# Designing a minibinder for a FAS1-like dehydratase domain

The target is a FAS1-like dehydratase domain-containing protein from an unclassified Shimia.

Target sequence: MGIFDRTTKGQVTPAIEVTLERGALQFFAETIGETDPIYLNPKAAQAAGHPDILAPATYAVVVGTLADQQARRAGQPDILARINGDLRVLLHGTESYTYHGPMYANDTVQVENEITDFTDAKGGALEIAHITTRILHPTRGLLVEASRSLIHRLPEEDSP

Starting binder: GYLLVKLEPKFKKDGKEETEKEEVEIPTEEEGQKNFTFENYIEIFKIIRKKYGKRLRKMLPTLTITNEPVLNDN

Here is the predicted structure of the unmutated complex.
């Protein structure tokens, strides 16, 4: 039997505020080997026309994670709890990030998750939850839209 | 052991989308591991930065990361 609560299809979670902290961005950039001063030095970023240091594109993953952490700390069900998911049995499938605009240090963004679909694969051996995360800026709009799949493999003892 | 990861950035060039494909091996921390750890994500991000970093910044692309063994197993 599958575990996902498919009645949650179409639900959009309450937005969670995430602030991009400059120190965290600098650490992340250094960790992944960024050397361009626009990721590290605010004055260099401002000289290049940016309001503050630029977040590397891959920092969108961290923003989504921070939103999940903040939801849990606030006692709110995160996306996994809403779909009746269990990290111990779930597998990551595909993650796809569509970028509409940059993020900067000291941006405060709203993070929403939508449960977009549930599908089945491999003749019913896999059930898949499809989730879209949107990172929204109050004046610059949608910055990143991330689609991801979470895969549950049904136990073999449910076979004929 | 290794996870096989497919990276598929799509960039706009002259009004057209161009898709690049790359498969990379990411070392696992345990045998039988199928999901990315935090360290695996960092290695993936380092590869993305090295190969695509300037274009990701300038071209506002779509980047797809696929965990191939999970999708191809059975």
């Amino acid at each position: 039997m599958g575990i996902f609560d498919r009645t949650t299809k179409g639900q959009v979670t309450p937005a969670i505020e995430v602030t991009l902290e400059r120190g965290a961005l600098q650490f992340f950039a250094e960790t992944i080997g960024e050397t361009d001063p626009i990721y590290l030095n605010p004055k260099a970023a401002q000289a290049a026309g940016h309001p503050d240091i630029l977040a590397p594109a891959t920092y969108a993953v961290v923003v989504g994670t921070l939103a999940d952490q903040q939801a849990r700390r606030a006692g709110q069900p995160d996306i996994l709890a809403r779909i009746n998911g269990d990290l111990r049995v779930l597998l990551h499938g595909t993650e796809s990030y569509t970028y509409h605009g940059p993020m900067y240090a000291n941006d405060t963004v709203q993070v929403e998750n939508e449960i977009t679909d549930f599908t089945d694969a491999k003749g019913g051996a896999l059930e898949i939850a499809h989730i879209t995360t949107r990172i929204l800026h109050p004046t610059r709009g949608l910055l990143v839209e991330a689609s991801r799949s979470l895969i549950h493999r049904l136990p073999e003892e449910d076979s004929p | 052991g290794y996870l096989l990861v497919k990276l598929e950035p799509k960039f706009k060039k002259d009004g057209k989308e161009e898709t690049e494909k790359e498969e990379v091996e990411i070392p696992t921390e345990e045998e039988g591991q199928k999901n990315f750890t935090f360290e695996n994500y960092i290695e993936i991000f380092k590869i993305i930065r090295k190969k695509y970093g300037k274009r990701l910044r300038k071209m506002l692309p779509t980047l797809t990361i696929t965990n191939e063994p999970v999708l191809n197993d059975n």

All structures here are computed, and the effect of each replacement is inferred from them rather than measured.

## Binder helix 1 and strand 3

Problem 1. With F45S+L63V+I65V, is the binder predicted to become less sticky toward the target?

Solution. Yes, less sticky. Binder F45 nestles among target F28, I32, T58 and V61. Serine hydrogen-bonds to T58 but loses F28 and V61, probably underfilling this largely hydrophobic patch. On strand 3, the new valines lose backbone hydrogen bonds to target Y97 and E95, so the blame may be shared. The starting binder remains the parent, the best design so far.

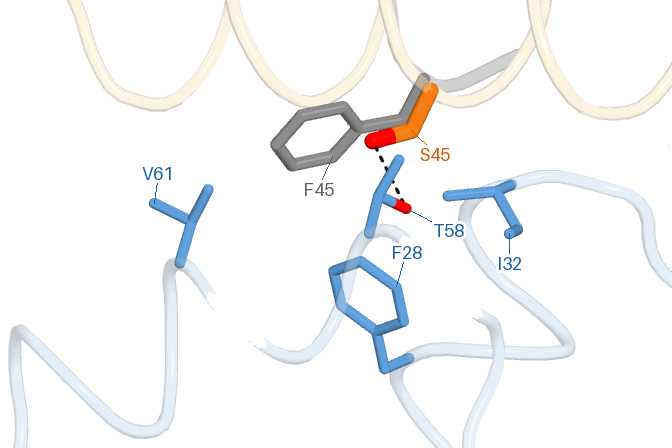
F45S beside target F28, I32, T58 and V61, with the old side chain gray, the new one orange and target residues blue. In every panel, a dashed line is a polar contact in that particular model; the text counts only contacts that most of the models share.

Problem 2. What does K58D do to the predicted strength of the complex?

Solution. It strengthens it, and K58D enters the parent. This binder loop position reverses its charge, but neither side chain steadily touches the target, so contacts do not explain the gain.

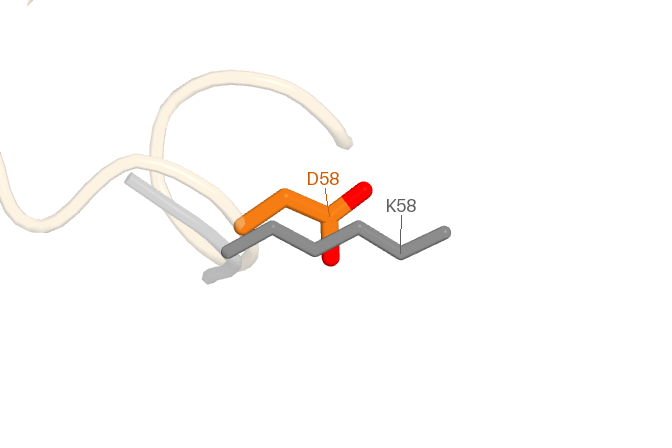
K58D, with no target residue near enough to draw.

Problem 3. Would F36L+L63Y+N72D be a predicted gain or loss for binding?

Solution. A loss, so the parent stays. Binder Y63 keeps the backbone bond to target Y97, lies against Y97 and Y99, and hydrogen-bonds to Y99. However, binder P61 loses side-chain contact with Y99, and binder T66 its bond to target T94. The bulky ring may disturb the strand pairing, though the other replacements, both without steady target contact, could contribute.

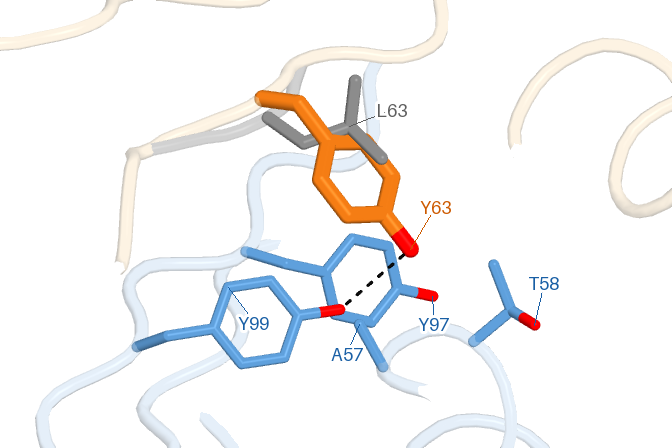
L63Y with target A57, T58, Y97 and Y99.

Problem 4. Which better describes P9V+P61V+T64N: a stronger predicted binder than the parent, or a weaker one?

Solution. A much stronger one, and all three are carried forward. Binder V61 retains the backbone bond to target Y99, N64 bonds to target S96 as threonine did, and position 9 stays out of contact. Some contacts even disappear, including binder T62's bond to target T98. Valine suits strands better than proline, so strands 1 and 3 may be better formed, but no replacement is tested alone.

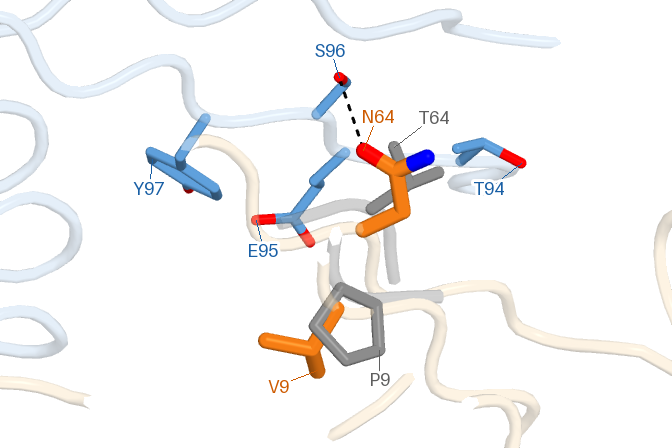
T64N and P9V, with target T94, E95, S96 and Y97.

Problem 5. True or false: F45L+L63Y+N74Q weakens predicted binding.

Solution. True, by a lot, and the parent stands. Binder L45 falls short of target V61, and Q74 loses a faint contact with target R153. Binder Y63 presses against target T58, Y97 and Y99, while binder I48 loses T58. Again, added contacts at 63 fail to rescue a variant.

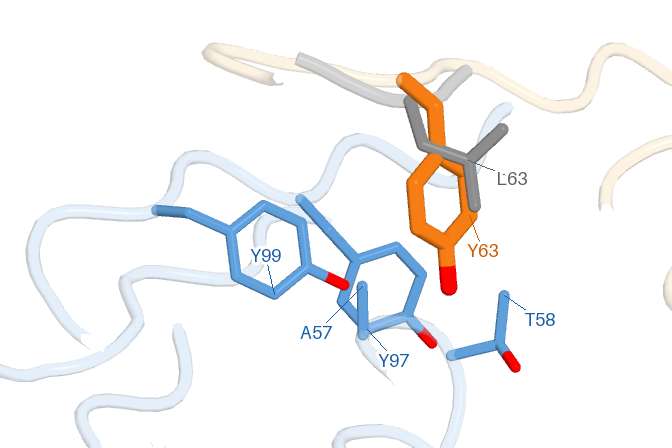
L63Y amid target A57, T58, Y97 and Y99.

## Around binder position 49

Problem 6. With R49K+L56R+L63V+L71M, is the binder predicted to become less sticky?

Solution. Yes, far less, so none is kept. On helix 1, binder K49 preserves arginine's salt bridge with target E34 but drops its hydrogen bond to the G33 backbone. Binder R56 loses leucine's light touch on target A57. New contacts from V63 to target Y99 and M71 to target G93 do not compensate.

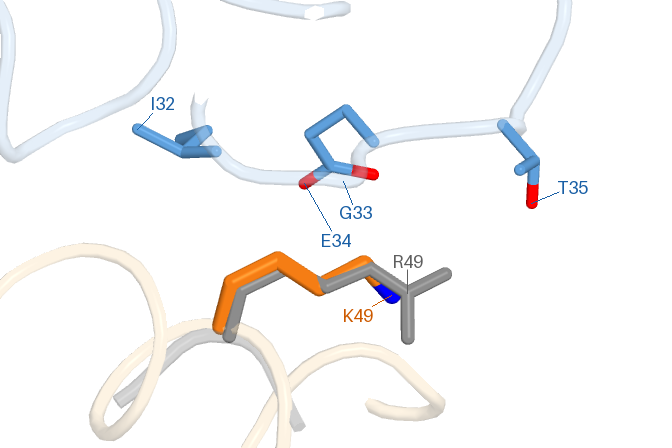
R49K beside target I32, G33, E34 and T35.

Problem 7. What does R49Q+T62I+L63I+N67F do to the complex's predicted strength?

Solution. It weakens it greatly, and the parent is unchanged. Binder Q49 trades the salt bridge and backbone bond for hydrogen bonds to target E34 and Y39. The hydrophobic strand replacements add contacts with target T98, Y99, H92 and E95. But the binder shifts position, and its N35 loses hold of target L90, L91 and H92, a plausible part of the cost.

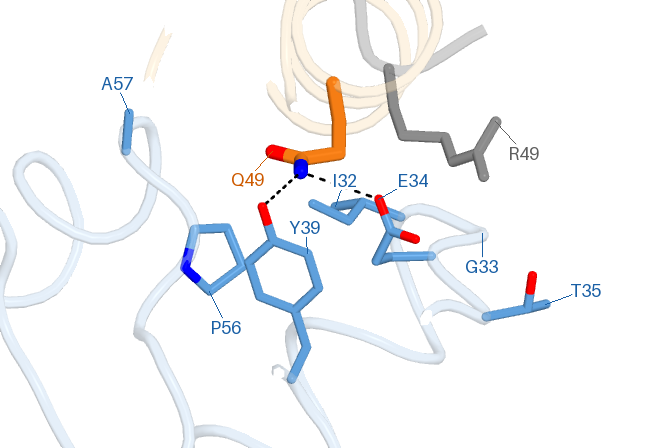
R49Q near target I32, G33, E34, Y39 and A57.

Problem 8. Would R49Y be a predicted gain or loss?

Solution. A loss, so arginine stays. Tyrosine rests against target I32 and T58 and bonds to the A57 and T58 backbone, abandoning G33 and E34. This lone replacement suggests that the acidic target loop prefers arginine's long, positively charged hydrogen-bond donor to a ring.

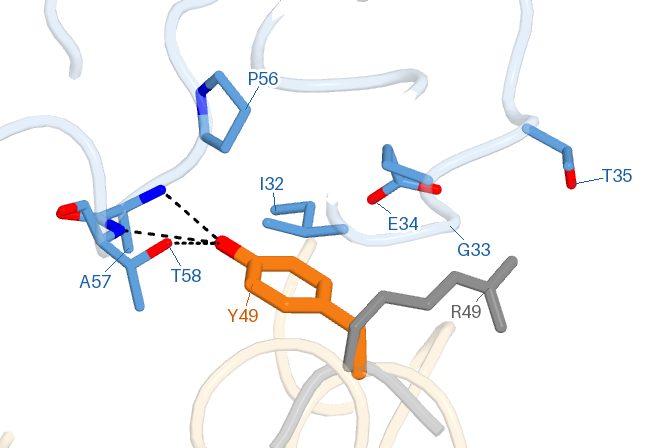
R49Y near target I32, G33, E34, A57 and T58.

Problem 9. Is the K6L variant predicted to be a stronger binder than the parent, or a weaker one?

Solution. Neither; it is about equivalent and is not adopted. This strand 1 position has no steady target contact as lysine or leucine.

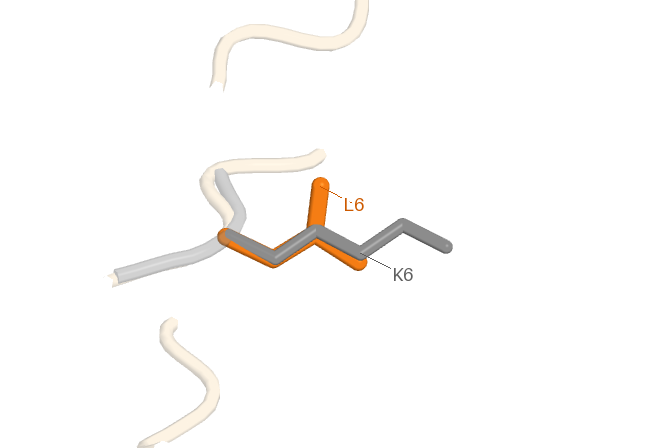
K6L, with no target residue within drawing range.

Problem 10. True or false: Y41F+K46L+I48T+V61I makes a weaker predicted binder.

Solution. True, much weaker, and the parent remains. Binder F41 lacks the hydroxyl that bonds to target E95, and the smaller T48 only grazes target T58. Binder L46 and I61 preserve contacts with target I32 and Y99, so the losses at 41 and 48 are likelier causes.

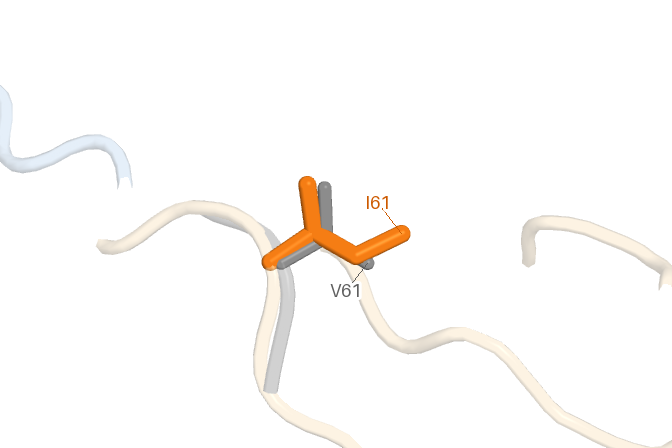
V61I, with no target residue close enough to show.

## Strand 3 and the binder's loops

Problem 11. With K6L+L60G+N64T+P69S, is the binder predicted to become less sticky?

Solution. No, stickier, and this becomes the parent. Binder G60 swaps side-chain contact with target Y99 for a backbone hydrogen bond, perhaps extending the strand pairing. The restored T64 still bonds to target S96, while L6 and S69 make no steady contact. Binder R49 loses its E34 salt bridge but gains a bond to the target I32 backbone. K6L alone changes little, and the others cannot be separated.

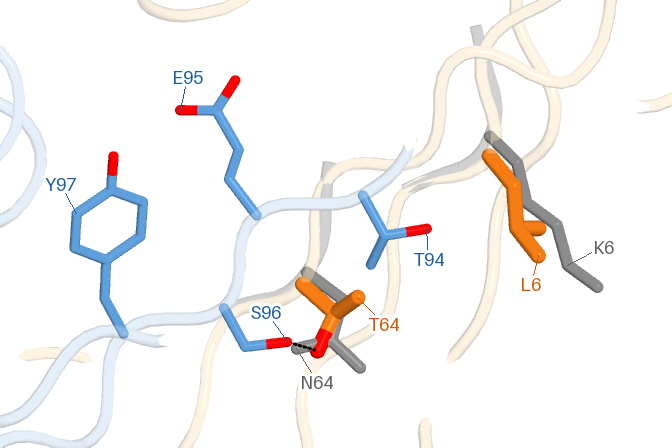
N64T and K6L, with target T94, E95, S96 and Y97.

Problem 12. What does I42S+R57M+N74W do to the complex's predicted strength?

Solution. It weakens it and is dropped. Binder S42 scarcely reaches target T31. Uncharged M57 gives up the salt bridge with target D36, although binder K54 forms one instead. Binder W74 exchanges a hydrogen bond to target R153 for contact with K122, L126 and R153. The added hydrophobic contact apparently cannot offset the losses.

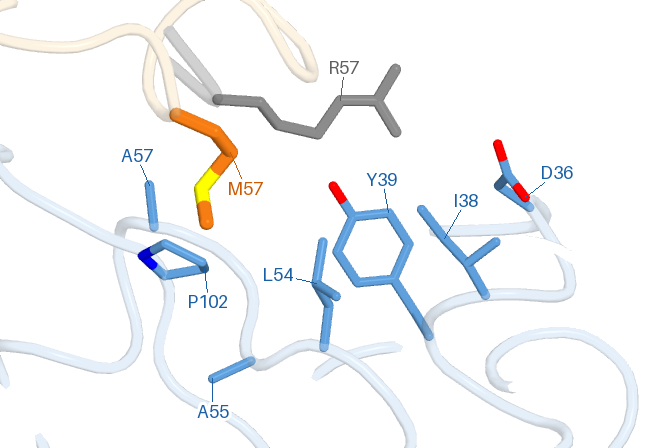
R57M near target D36, I38, L54, A57 and P102.

Problem 13. Would M59H be a predicted gain or loss?

Solution. Neither, so methionine stays. In this binder loop, histidine keeps contact with target H100 but not G101. Binder R57 also loses its salt bridge with target D36, suggesting that this bridge is dispensable.

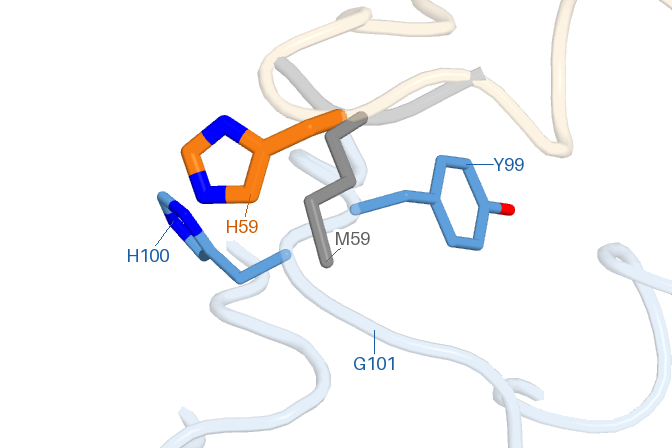
M59H beside target Y99, H100 and G101.

Problem 14. Is N35M+R49N+L56Y predicted to bind more strongly than the parent, or more weakly?

Solution. Far more weakly, so it is set aside. Binder M35 touches target L90, L91 and H92, but lacks the amide that bonds to the L90 and H92 backbone. The shorter N49 bonds to target E34 instead of the I32 and G33 backbone. Binder Y56 keeps leucine's partners, so the lost bonds are the likelier explanation.

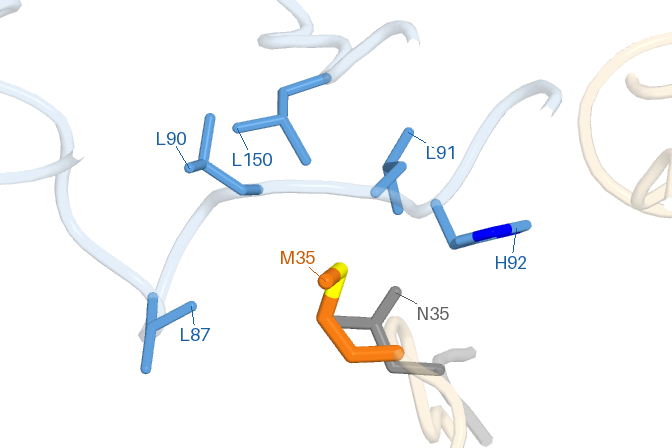
N35M among target L87, L90, L91, H92 and L150.

Problem 15. True or false: V70G weakens predicted binding.

Solution. False; it hardly shifts, and the parent stays. Glycine in binder helix 2 nearly loses contact with target L91, while binder L71 settles against target I151, possibly compensating.

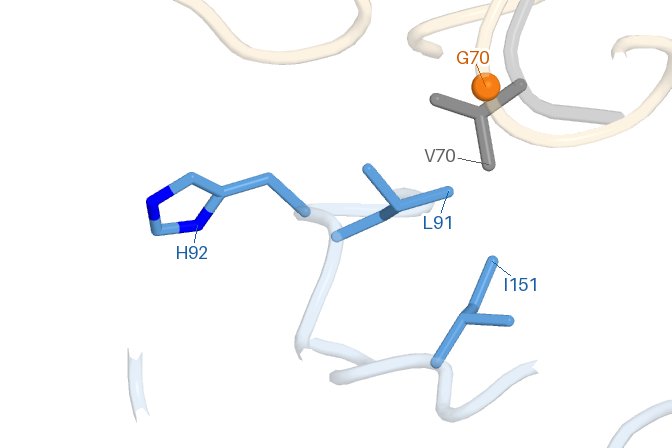
V70G near target L91, H92 and I151.

## Helix 1 and its neighbouring contacts

Problem 16. With N35L+Y41K+I48M+R49K, is the binder predicted to become less sticky?

Solution. Yes, far less, and none is kept. Binder L35 cannot make asparagine's bonds to the target backbone, M48 leaves target T58, and K49 holds target G33 but loses I32. Binder K41 forms a salt bridge with target E95, yet charge pairing does not rescue the set.

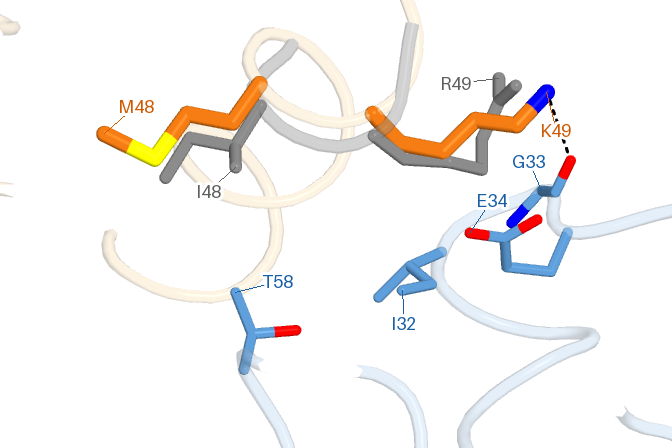
R49K and I48M with target I32, G33, E34 and T58.

Problem 17. What does G60Y do to the complex's predicted strength?

Solution. Nothing notable, so glycine stays. Tyrosine keeps the backbone bond to target Y99 and adds contact with H100. Here the binder's backbone seems to matter more than side-chain size.

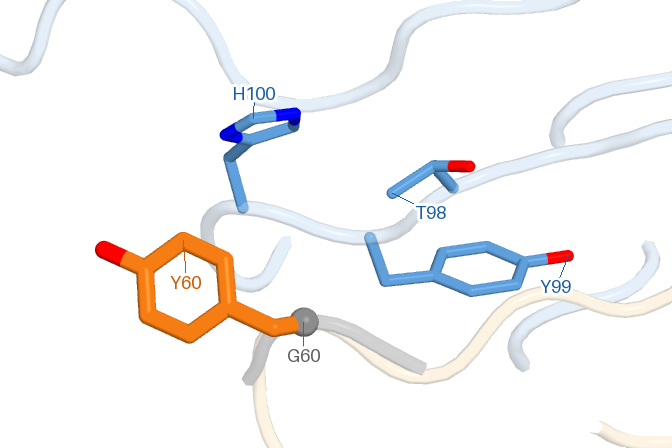
G60Y beside target T98, Y99 and H100.

Problem 18. Would N35I+I42H+F45L be a predicted gain or loss?

Solution. A loss, leaving the parent in place. Binder H42 gains a bond to the target T31 backbone, but I35 forfeits those to target L90 and H92. The smaller L45 loses target I32 and V61, probably filling the patch less well than phenylalanine.

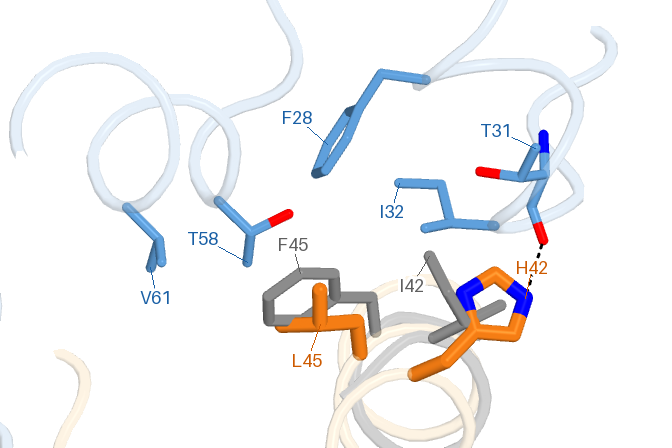
F45L and I42H with target F28, T31, I32, T58 and V61.

## The whole interface

The best design comes from trial 11 and is predicted to bind far better than the start. Its net replacements are K6L+P9V+K58D+L60G+P61V+P69S.

Final binder: GYLLVLLEVKFKKDGKEETEKEEVEIPTEEEGQKNFTFENYIEIFKIIRKKYGKRLRDMGVTLTITNESVLNDN

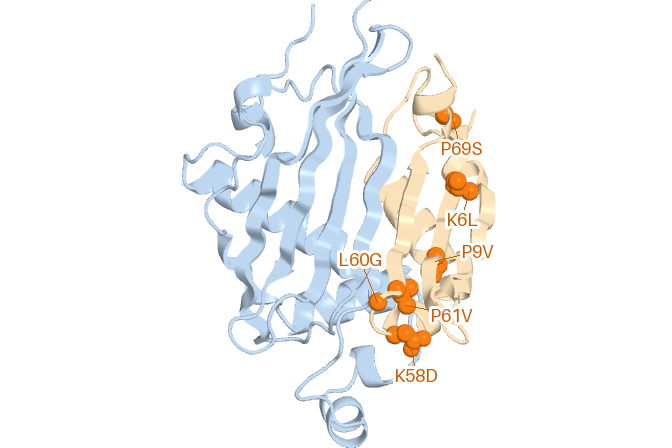
The final complex, with the target pale blue, the binder pale orange and side chains that differ from the start as orange spheres.

The predictions favor a binder strand whose backbone, from position 60 to 67, pairs with target G93, E95, Y97 and Y99. Small polar side chains at binder 62, 64 and 66 suit target T98, S96 and T94. The improved designs keep L63 and replace prolines at 9, 61 and 69.

On binder helix 1, they favor a large aromatic F45 in the patch around target F28, hydrophobic I42 and I48 against target T31 and T58, Y41's hydroxyl toward target E95, and R49 reaching the target I32 and G33 backbone. Binder N35 supplies an amide for the target L90 and H92 backbone. Of these, only position 49 is tested alone.

Binder positions 6, 59, 60 and 70 tolerate the lone replacements tried, and 58 prefers aspartate to lysine. The predictions argue against shrinking F45, replacing R49, making position 35 hydrophobic, or trading hydrogen bonds to the target backbone for extra side-chain contact.